Designing a minibinder against the protease Prp

How do you hold on to a surface that is part oily and part polar? That is the chemical problem posed by this site on Prp, a ribosomal processing cysteine protease from Bacillota. Its helices present leucines, valines and alanines, interspersed with serine, asparagine and histidine. A binder has to cover the hydrocarbon while finding partners for the polar groups it shields from water.

Here is the target: MISIDFFAVQGALTGFSAHGHADTAPYGEDIVCAAVSSACLLTANTITEVLHLPAAAEMKDGFLQLRLSGDTAPAQVLLQGLKLHLSALSEQYPQSIQVLISEV

And here is our starting minibinder, 94 residues long: SDAFFDEFENIIDQMKGSDDPLMQILGQEGEMLRDILKEVVDDIDDDDDDDDDEDARALRALLQSYLALQKAVEQIDPDLGQRMLDLHDDFVNS

Backbone model:
Amino acid sequence: MISIDFFAVQGALTGFSAHGHADTAPYGEDIVCAAVSSACLLTANTITEVLHLPAAAEMKDGFLQLRLSGDTAPAQVLLQGLKLHLSALSEQYPQSIQVLISEV
Amino acid sequence: SDAFFDEFENIIDQMKGSDDPLMQILGQEGEMLRDILKEVVDDIDDDDDDDDDEDARALRALLQSYLALQKAVEQIDPDLGQRMLDLHDDFVNS
Repeated sequence: MISIDFFAVQGALTGFSAHGHADTAPYGEDIVCAAVSSACLLTANTITEVLHLPAAAEMKDGFLQLRLSGDTAPAQVLLQGLKLHLSALSEQYPQSIQVLISEV
Repeated sequence: SDAFFDEFENIIDQMKGSDDPLMQILGQEGEMLRDILKEVVDDIDDDDDDDDDEDARALRALLQSYLALQKAVEQIDPDLGQRMLDLHDDFVNS
């Protein structure tokens, strides 16, 4: 099971956390991990390296987290796009991908 | 003006035209990546030596994202994944 948790404050997305381990997955779960990791990495890299927004990014085995620390408005299209994209993947793999939103 | 972006567009079109719903979804990610990557490459070509380290880091990060996408594509269509890898290698060697 791969879990993606989007963080929100007053309806605005402020970041996300992707976690889960795919080393012993059922058939098709290795490709699911690759697809999720690709989308999350693109979003995180664009926020931090292309838009240069103040953010904390953490990546380690089975875990990727991004937290904006400043104005979140410039990142909303990217974060909402990621959420839409991962929801589409979850529809294809509903037993392998879980997308949640945590309002603070 | 780069042959990389012409071929990448052809690869993206093939991904979006696939019968595989996952490949179609990856094709949409590929379009986003192409657009962002092209903007960064165009900025490097237009800017002189002012703050080239930042542009180089952005390019390196987007190529890392390209390779992450390539790894997902190759698991669905190994030949298409190999085209992406060859295209990456041609780009970084040019």

The binder meets the site mainly with its second and third helices. Each candidate is compared with the parent sequence, meaning the best design so far. All structures and binding effects here are computed, and would need confirming by experiment.

Candidate 1. A61M has a large predicted cost for complex formation. In the parent sequence, A61 on helix 3 lies against target N45 and E49, with a backbone hydrogen bond to N45. With methionine, no reliable binding arrangement emerges. The likely reason is that this close approach leaves no room for a long side chain.

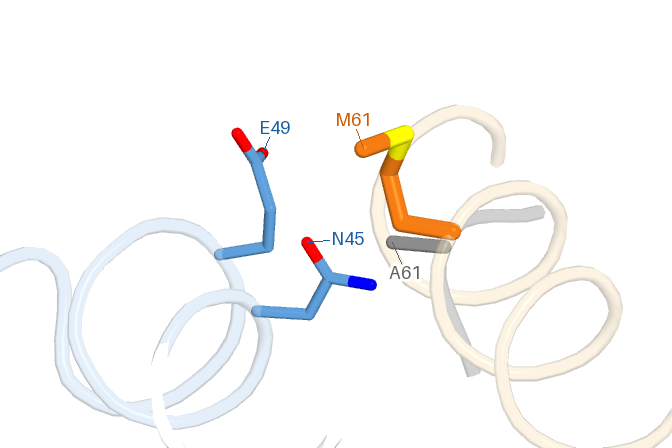
A61M beside target N45 and E49, with the old side chain gray, the new one orange and target residues blue, as in all the close-ups. These views use one predicted model apiece and draw its polar contacts as dashes; the discussion ignores those that don't recur across predictions.

Candidate 2. After E29V, predicted affinity is sharply reduced. E29, on helix 2, hydrogen-bonds to target S38 and rests against S38, A39 and L42. Valine is shorter and its side chain cannot hydrogen-bond, which may be why the complex can no longer be modelled with confidence.

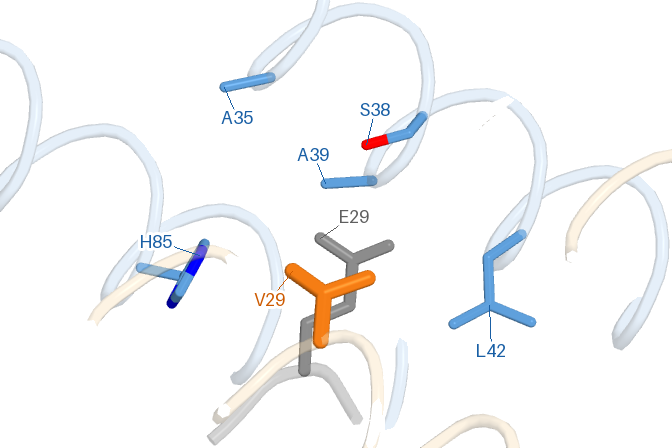
E29V with target A35, S38, A39, L42 and H85.

Candidate 3. With S65A+Q75R, predicted binding is worse than that of the parent sequence. Both positions are on helix 3. A65 still touches target L42 but lacks the serine's hydrogen bond to N45, while R75 keeps the contact with target I31 and adds a salt bridge to D30. Farther off, binder P21 and I25 lose contact with target Q92 and H85, respectively. A new salt bridge is no guarantee of progress, though we cannot separate the two substitutions.

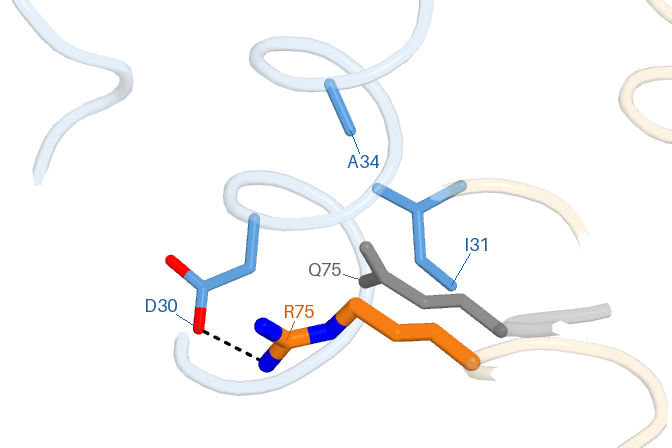
Q75R with target D30, I31 and A34.

Candidate 4. For L33F, the predicted consequence is a heavy loss. L33 on helix 2 meets target L42, leucine against leucine. Phenylalanine is also hydrophobic, yet it yields no dependable model of the complex. Its rigid ring may fit poorly in this sequence, but we have no new contacts to check that against.

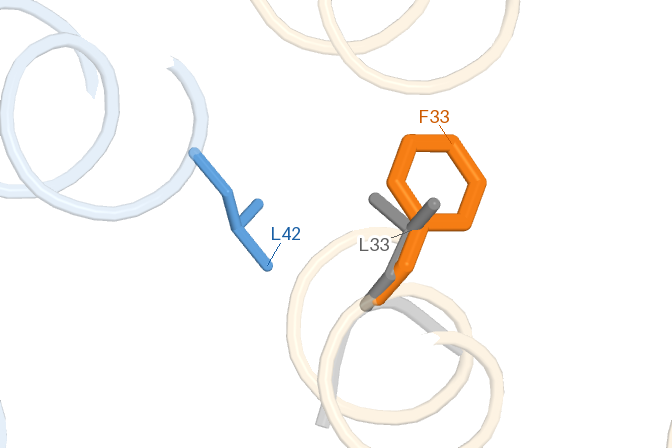
L33F beside target L42.

Candidate 5. Computed affinity after E29F falls steeply. The glutamate's hydrogen bond to target S38 is no longer possible, and the binder finds no convincing placement. A small hydrophobe and a large one have now both fared badly here, suggesting that this position needs a polar tip.

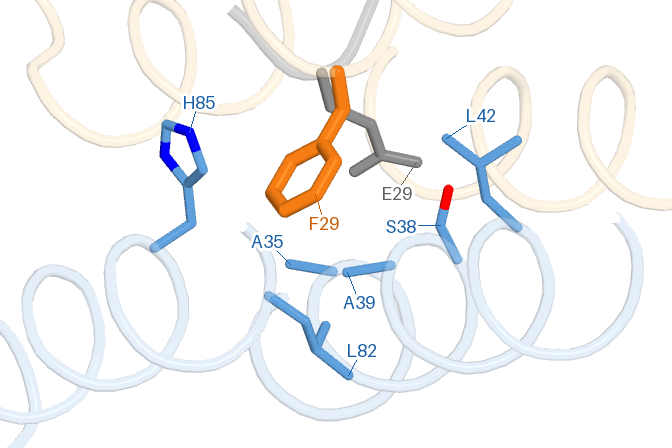
E29F with target A35, S38, A39, L42, L82 and H85.

Candidate 6. A61S is predicted to bind less well than the parent sequence. Serine keeps the backbone hydrogen bond to target N45 and the packing against N45 and E49, so the contacts do not explain the drop. Perhaps the hydroxyl is costly to bury, or serine supports the helix less well than alanine.

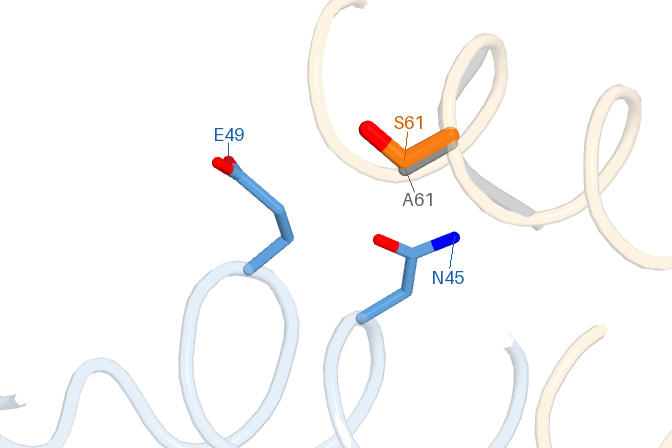
A61S beside target N45 and E49.

Candidate 7. S65Q brings a major loss in predicted complex formation. S65 nestles against target L42 and hydrogen-bonds to N45. Glutamine can make hydrogen bonds too, but it leaves the binder's position uncertain. Its polar group probably reaches too far for the gap that serine fills.

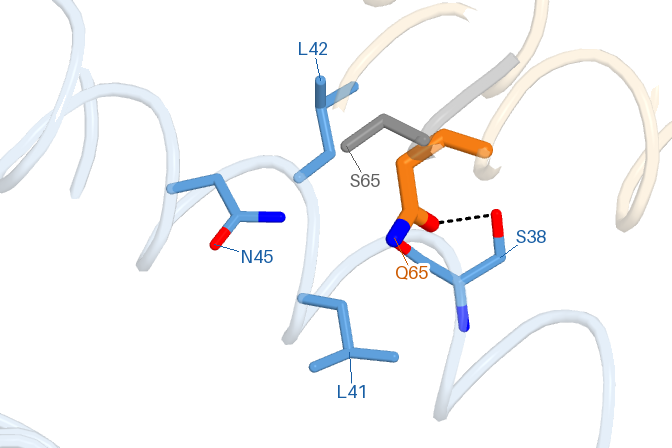
S65Q with target S38, L41, L42 and N45.

Candidate 8. After E54M+L69I, expected affinity is reduced. On helix 3, M54 still touches target H52 but gives up the glutamate's hydrogen bond to it. I69 only grazes target S38, where L69 has a backbone hydrogen bond. Binder E29 also shifts its packing from target S38 toward H85. Either substitution could be responsible, and the parent sequence stands.

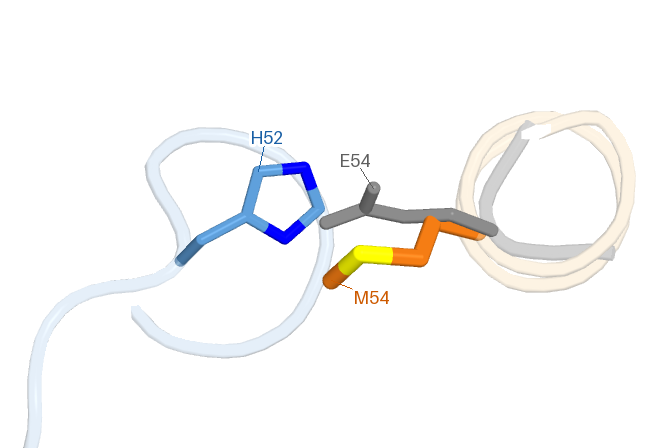
E54M beside target H52.

Candidate 9. With I25S+D55F, predicted binding is better than that of the parent sequence. I25 on helix 2 lies against target H85, A88 and L89; serine keeps the L89 contact and forms a hydrogen bond to H85. Nearby, binder L22 picks up target V32 and A35, and E29 bonds to the backbone of target A39, as though helix 2 settles differently. Position 55, on helix 3, has no lasting target contact with either side chain. That makes serine the more obvious explanation, but this pair cannot prove it. We carry both forward.

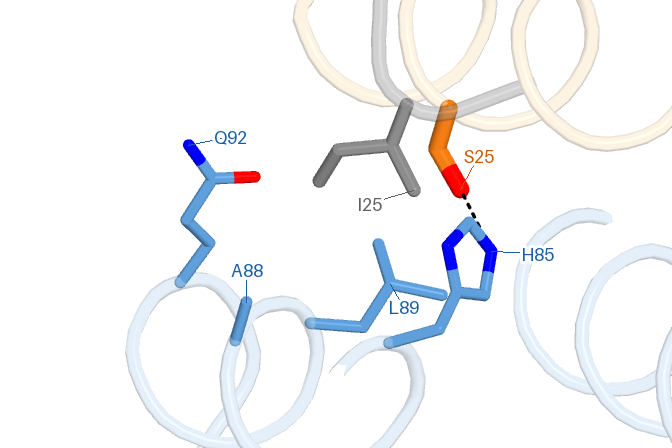
I25S with target H85, A88, L89 and Q92.

Candidate 10. E29Q gives a predicted gain in complex formation. Glutamine keeps the hydrogen bonds to target S38 and the A39 backbone, and adds one to the A35 backbone. Its neighbor, binder Q28, now bonds to target H85. An amide has much the same reach as the carboxylate, but it can donate as well as accept hydrogen bonds, and it is cheaper to bury. That plausibly suits this uncharged patch. Q29 joins the parent sequence.

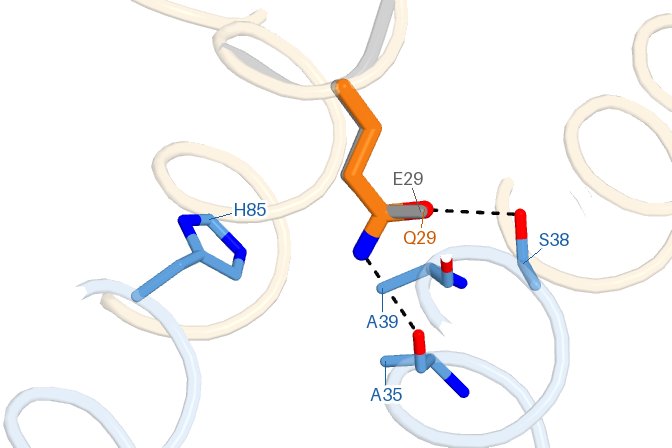
E29Q with target A35, S38, A39 and H85.

Candidate 11. Modelled affinity after S25I is greatly reduced. Restoring isoleucine removes the hydroxyl that bonds to target H85, and no trustworthy complex results. The starting design does accommodate isoleucine, so context matters. With Q29 and F55 present, serine is strongly favored, perhaps because it lets helix 2 sit close to the target.

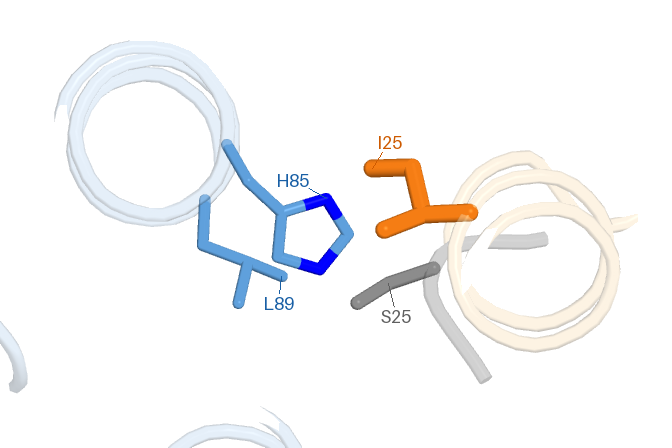
S25I beside target H85 and L89.

Candidate 12. L33W is predicted to bind on a par with the parent sequence. Tryptophan rests on target L42 as leucine does, while binder L62 loses touch with target V50. So size alone cannot explain the phenylalanine result, which also comes from an earlier parent sequence. We keep leucine.

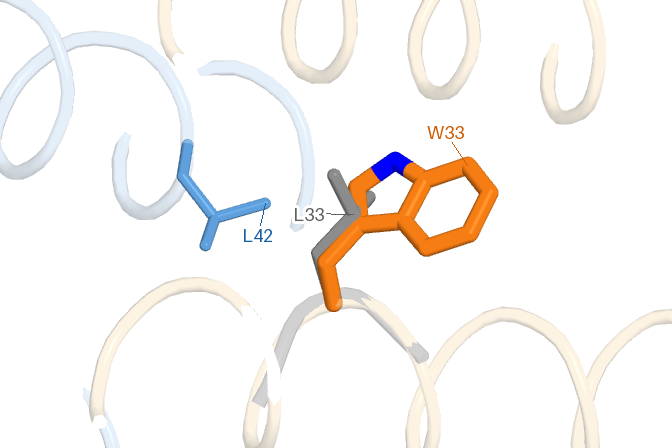
L33W beside target L42.

Candidate 13. For Q28H+L33Y, the predicted effect on complex formation is a large loss. Y33 still meets target L42, but H28 has no steady hold on the target, whereas Q28 touches H85 and hydrogen-bonds to it. Binder Q29 also packs less against target S38. The missing H85 bond is a plausible cause, although tyrosine may share the blame.

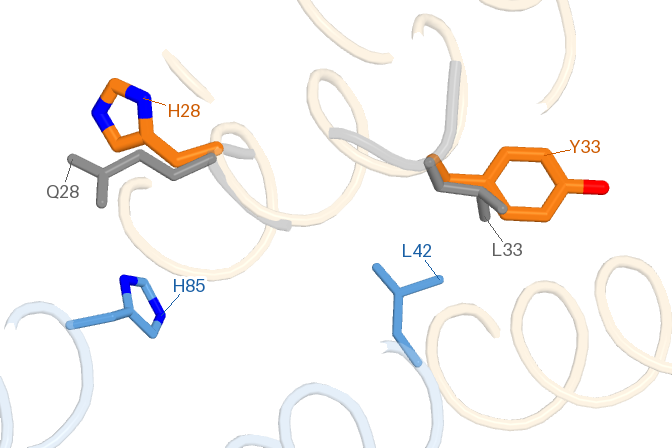
Q28H+L33Y with target L42 and H85.

Candidate 14. After A72P, predicted affinity is greatly improved. Proline, on helix 3, sits against target A34 just as alanine does, and binder L22 regains a contact with target A35. Those small changes hardly explain so large an effect. Proline usually disrupts a helix, but here its compact ring and restricted backbone may favor a shape that fits the target. P72 enters the parent sequence.

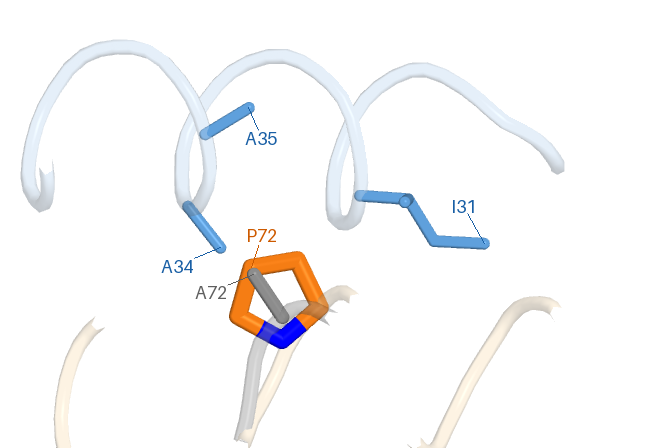
A72P with target I31, A34 and A35.

Candidate 15. With M32Q+Q64W, computed binding is about level with that of the parent sequence. Q32 on helix 2 keeps the methionine's contact with target L42. On helix 3, Q64 touches target L41 and hydrogen-bonds to N45; tryptophan gives up that bond and spreads across L41, N45 and M59. Gains and losses may be cancelling, and neither substitution is kept.

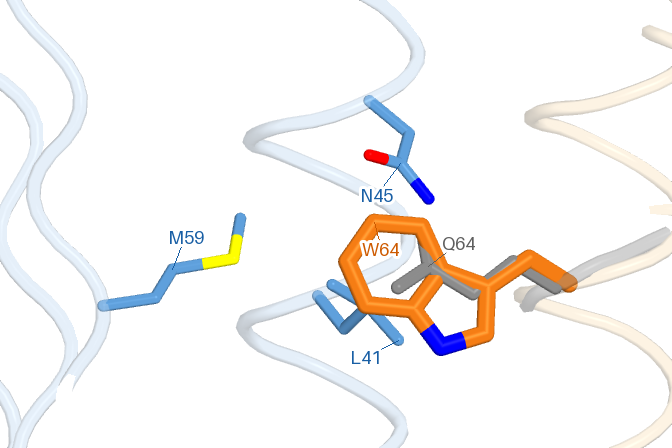
Q64W with target L41, N45 and M59.

Candidate 16. A58L+Q75A costs a great deal in predicted complex formation. On helix 3, A58 only brushes target E49 and V50, whereas leucine presses on both. A75 still touches target I31. Meanwhile, binder V40 and L62 lose target V50, and Q64 loses its bond to target N45. Leucine may be wedging its neighbors away, though we cannot rule out a cost from Q75A.

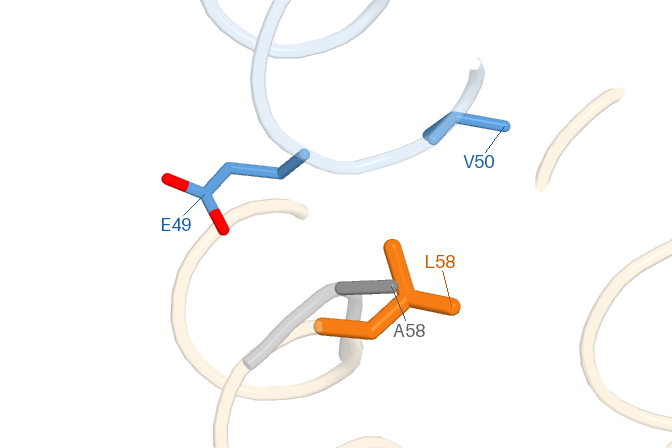
A58L beside target E49 and V50.

Candidate 17. Expected affinity after P72I drops sharply. Isoleucine still touches target A34, but binder L22 loses target Y93, and binder Q64 loses both its L41 contact and its N45 hydrogen bond. Changes that far away suggest that extra bulk, or the loss of proline's backbone constraint, alters how the whole binder sits.

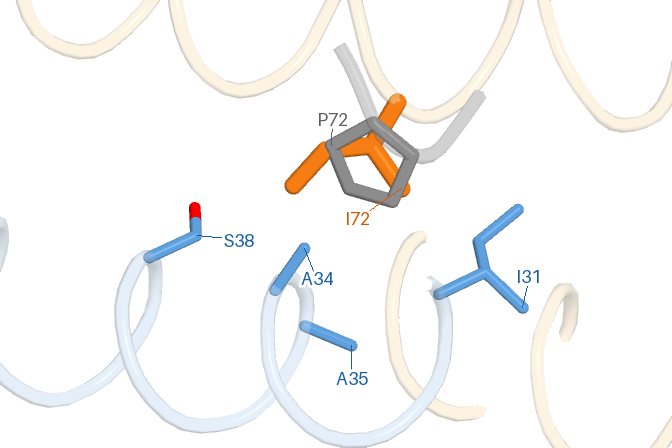
P72I with target I31, A34, A35 and S38.

Candidate 18. D20N is predicted to bind about as well as the parent sequence. This loop position only skims target Y93, whether acid or amide. Binder P21 gains a contact with target Q92, and L22 a backbone hydrogen bond to Y93, without a clear benefit. Charge seems to matter little at this edge, and D20 stays.

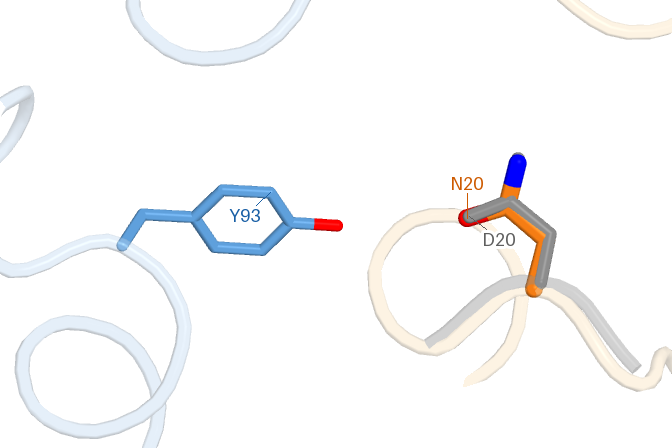
D20N beside target Y93.

Candidate 19. For L69F+P72L, the prediction is a severe loss in complex formation. Position 69 makes only glancing contact with target S38, before and after. L72 reaches beyond target A34 to I31 and A35, but binder L22 loses target V32 and A35, and Q28 loses its hydrogen bond to target H85. Leucine may be crowding helix 2 out of place, although the effect of F69 cannot be separated.

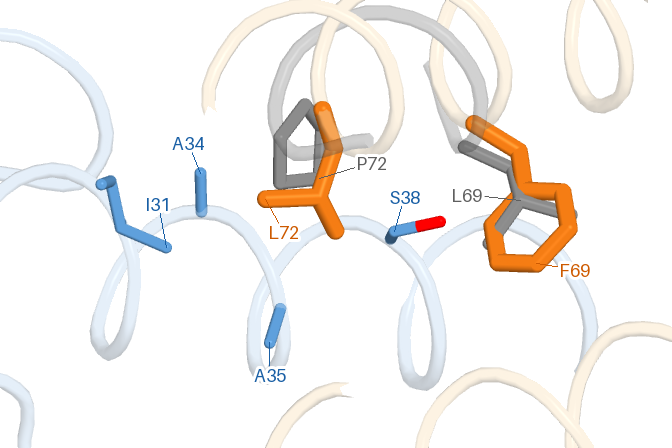
L69F+P72L with target I31, A34, A35 and S38.

The best design overall is candidate 14, which carries I25S+E29Q+D55F+A72P. It is predicted to bind far better than the starting design, with a confidently modelled interface.

Here is its sequence: SDAFFDEFENIIDQMKGSDDPLMQSLGQQGEMLRDILKEVVDDIDDDDDDDDDEFARALRALLQSYLALQKPVEQIDPDLGQRMLDLHDDFVNS

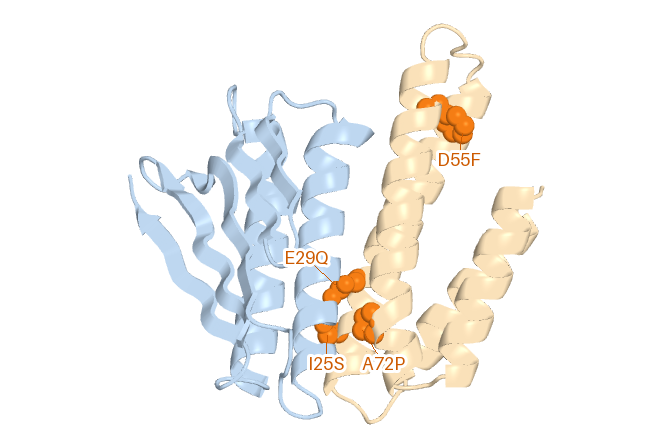
The whole final complex, with the target pale blue, the binder pale orange and the side chains that differ from the start shown as orange spheres.

So what does this target want? The predictions favor hydrophobic packing with carefully sized, neutral polar groups set into it. Binder L22 covers target I31, V32, A35, L89 and Y93, with binder L26 also on A35. Binder M32 and L33 meet target L42, while I36, V40 and L62 gather around target V50. Several of these are never varied, so their importance is inferred from contacts alone.

On helix 2, the predictions favor serine at 25 and, less certainly, glutamine at 28, both bonding to target H85. At 29 they favor glutamine, which reaches target S38 and the backbone of A35 and A39. On helix 3 they favor compact residues: alanine at 61 and serine at 65 against target N45, and proline at 72 against target A34. F55 comes along without any demonstrated role.

The predictions argue against hydrophobes at 29, a return to isoleucine at 25, and longer side chains at 61, 65 and 72, and possibly 58. Aromatics at 33 bring no predicted gain and can be costly. Above all, they favor side chains that fit without displacing their neighbors, since added contact at one position can come with losses across the interface.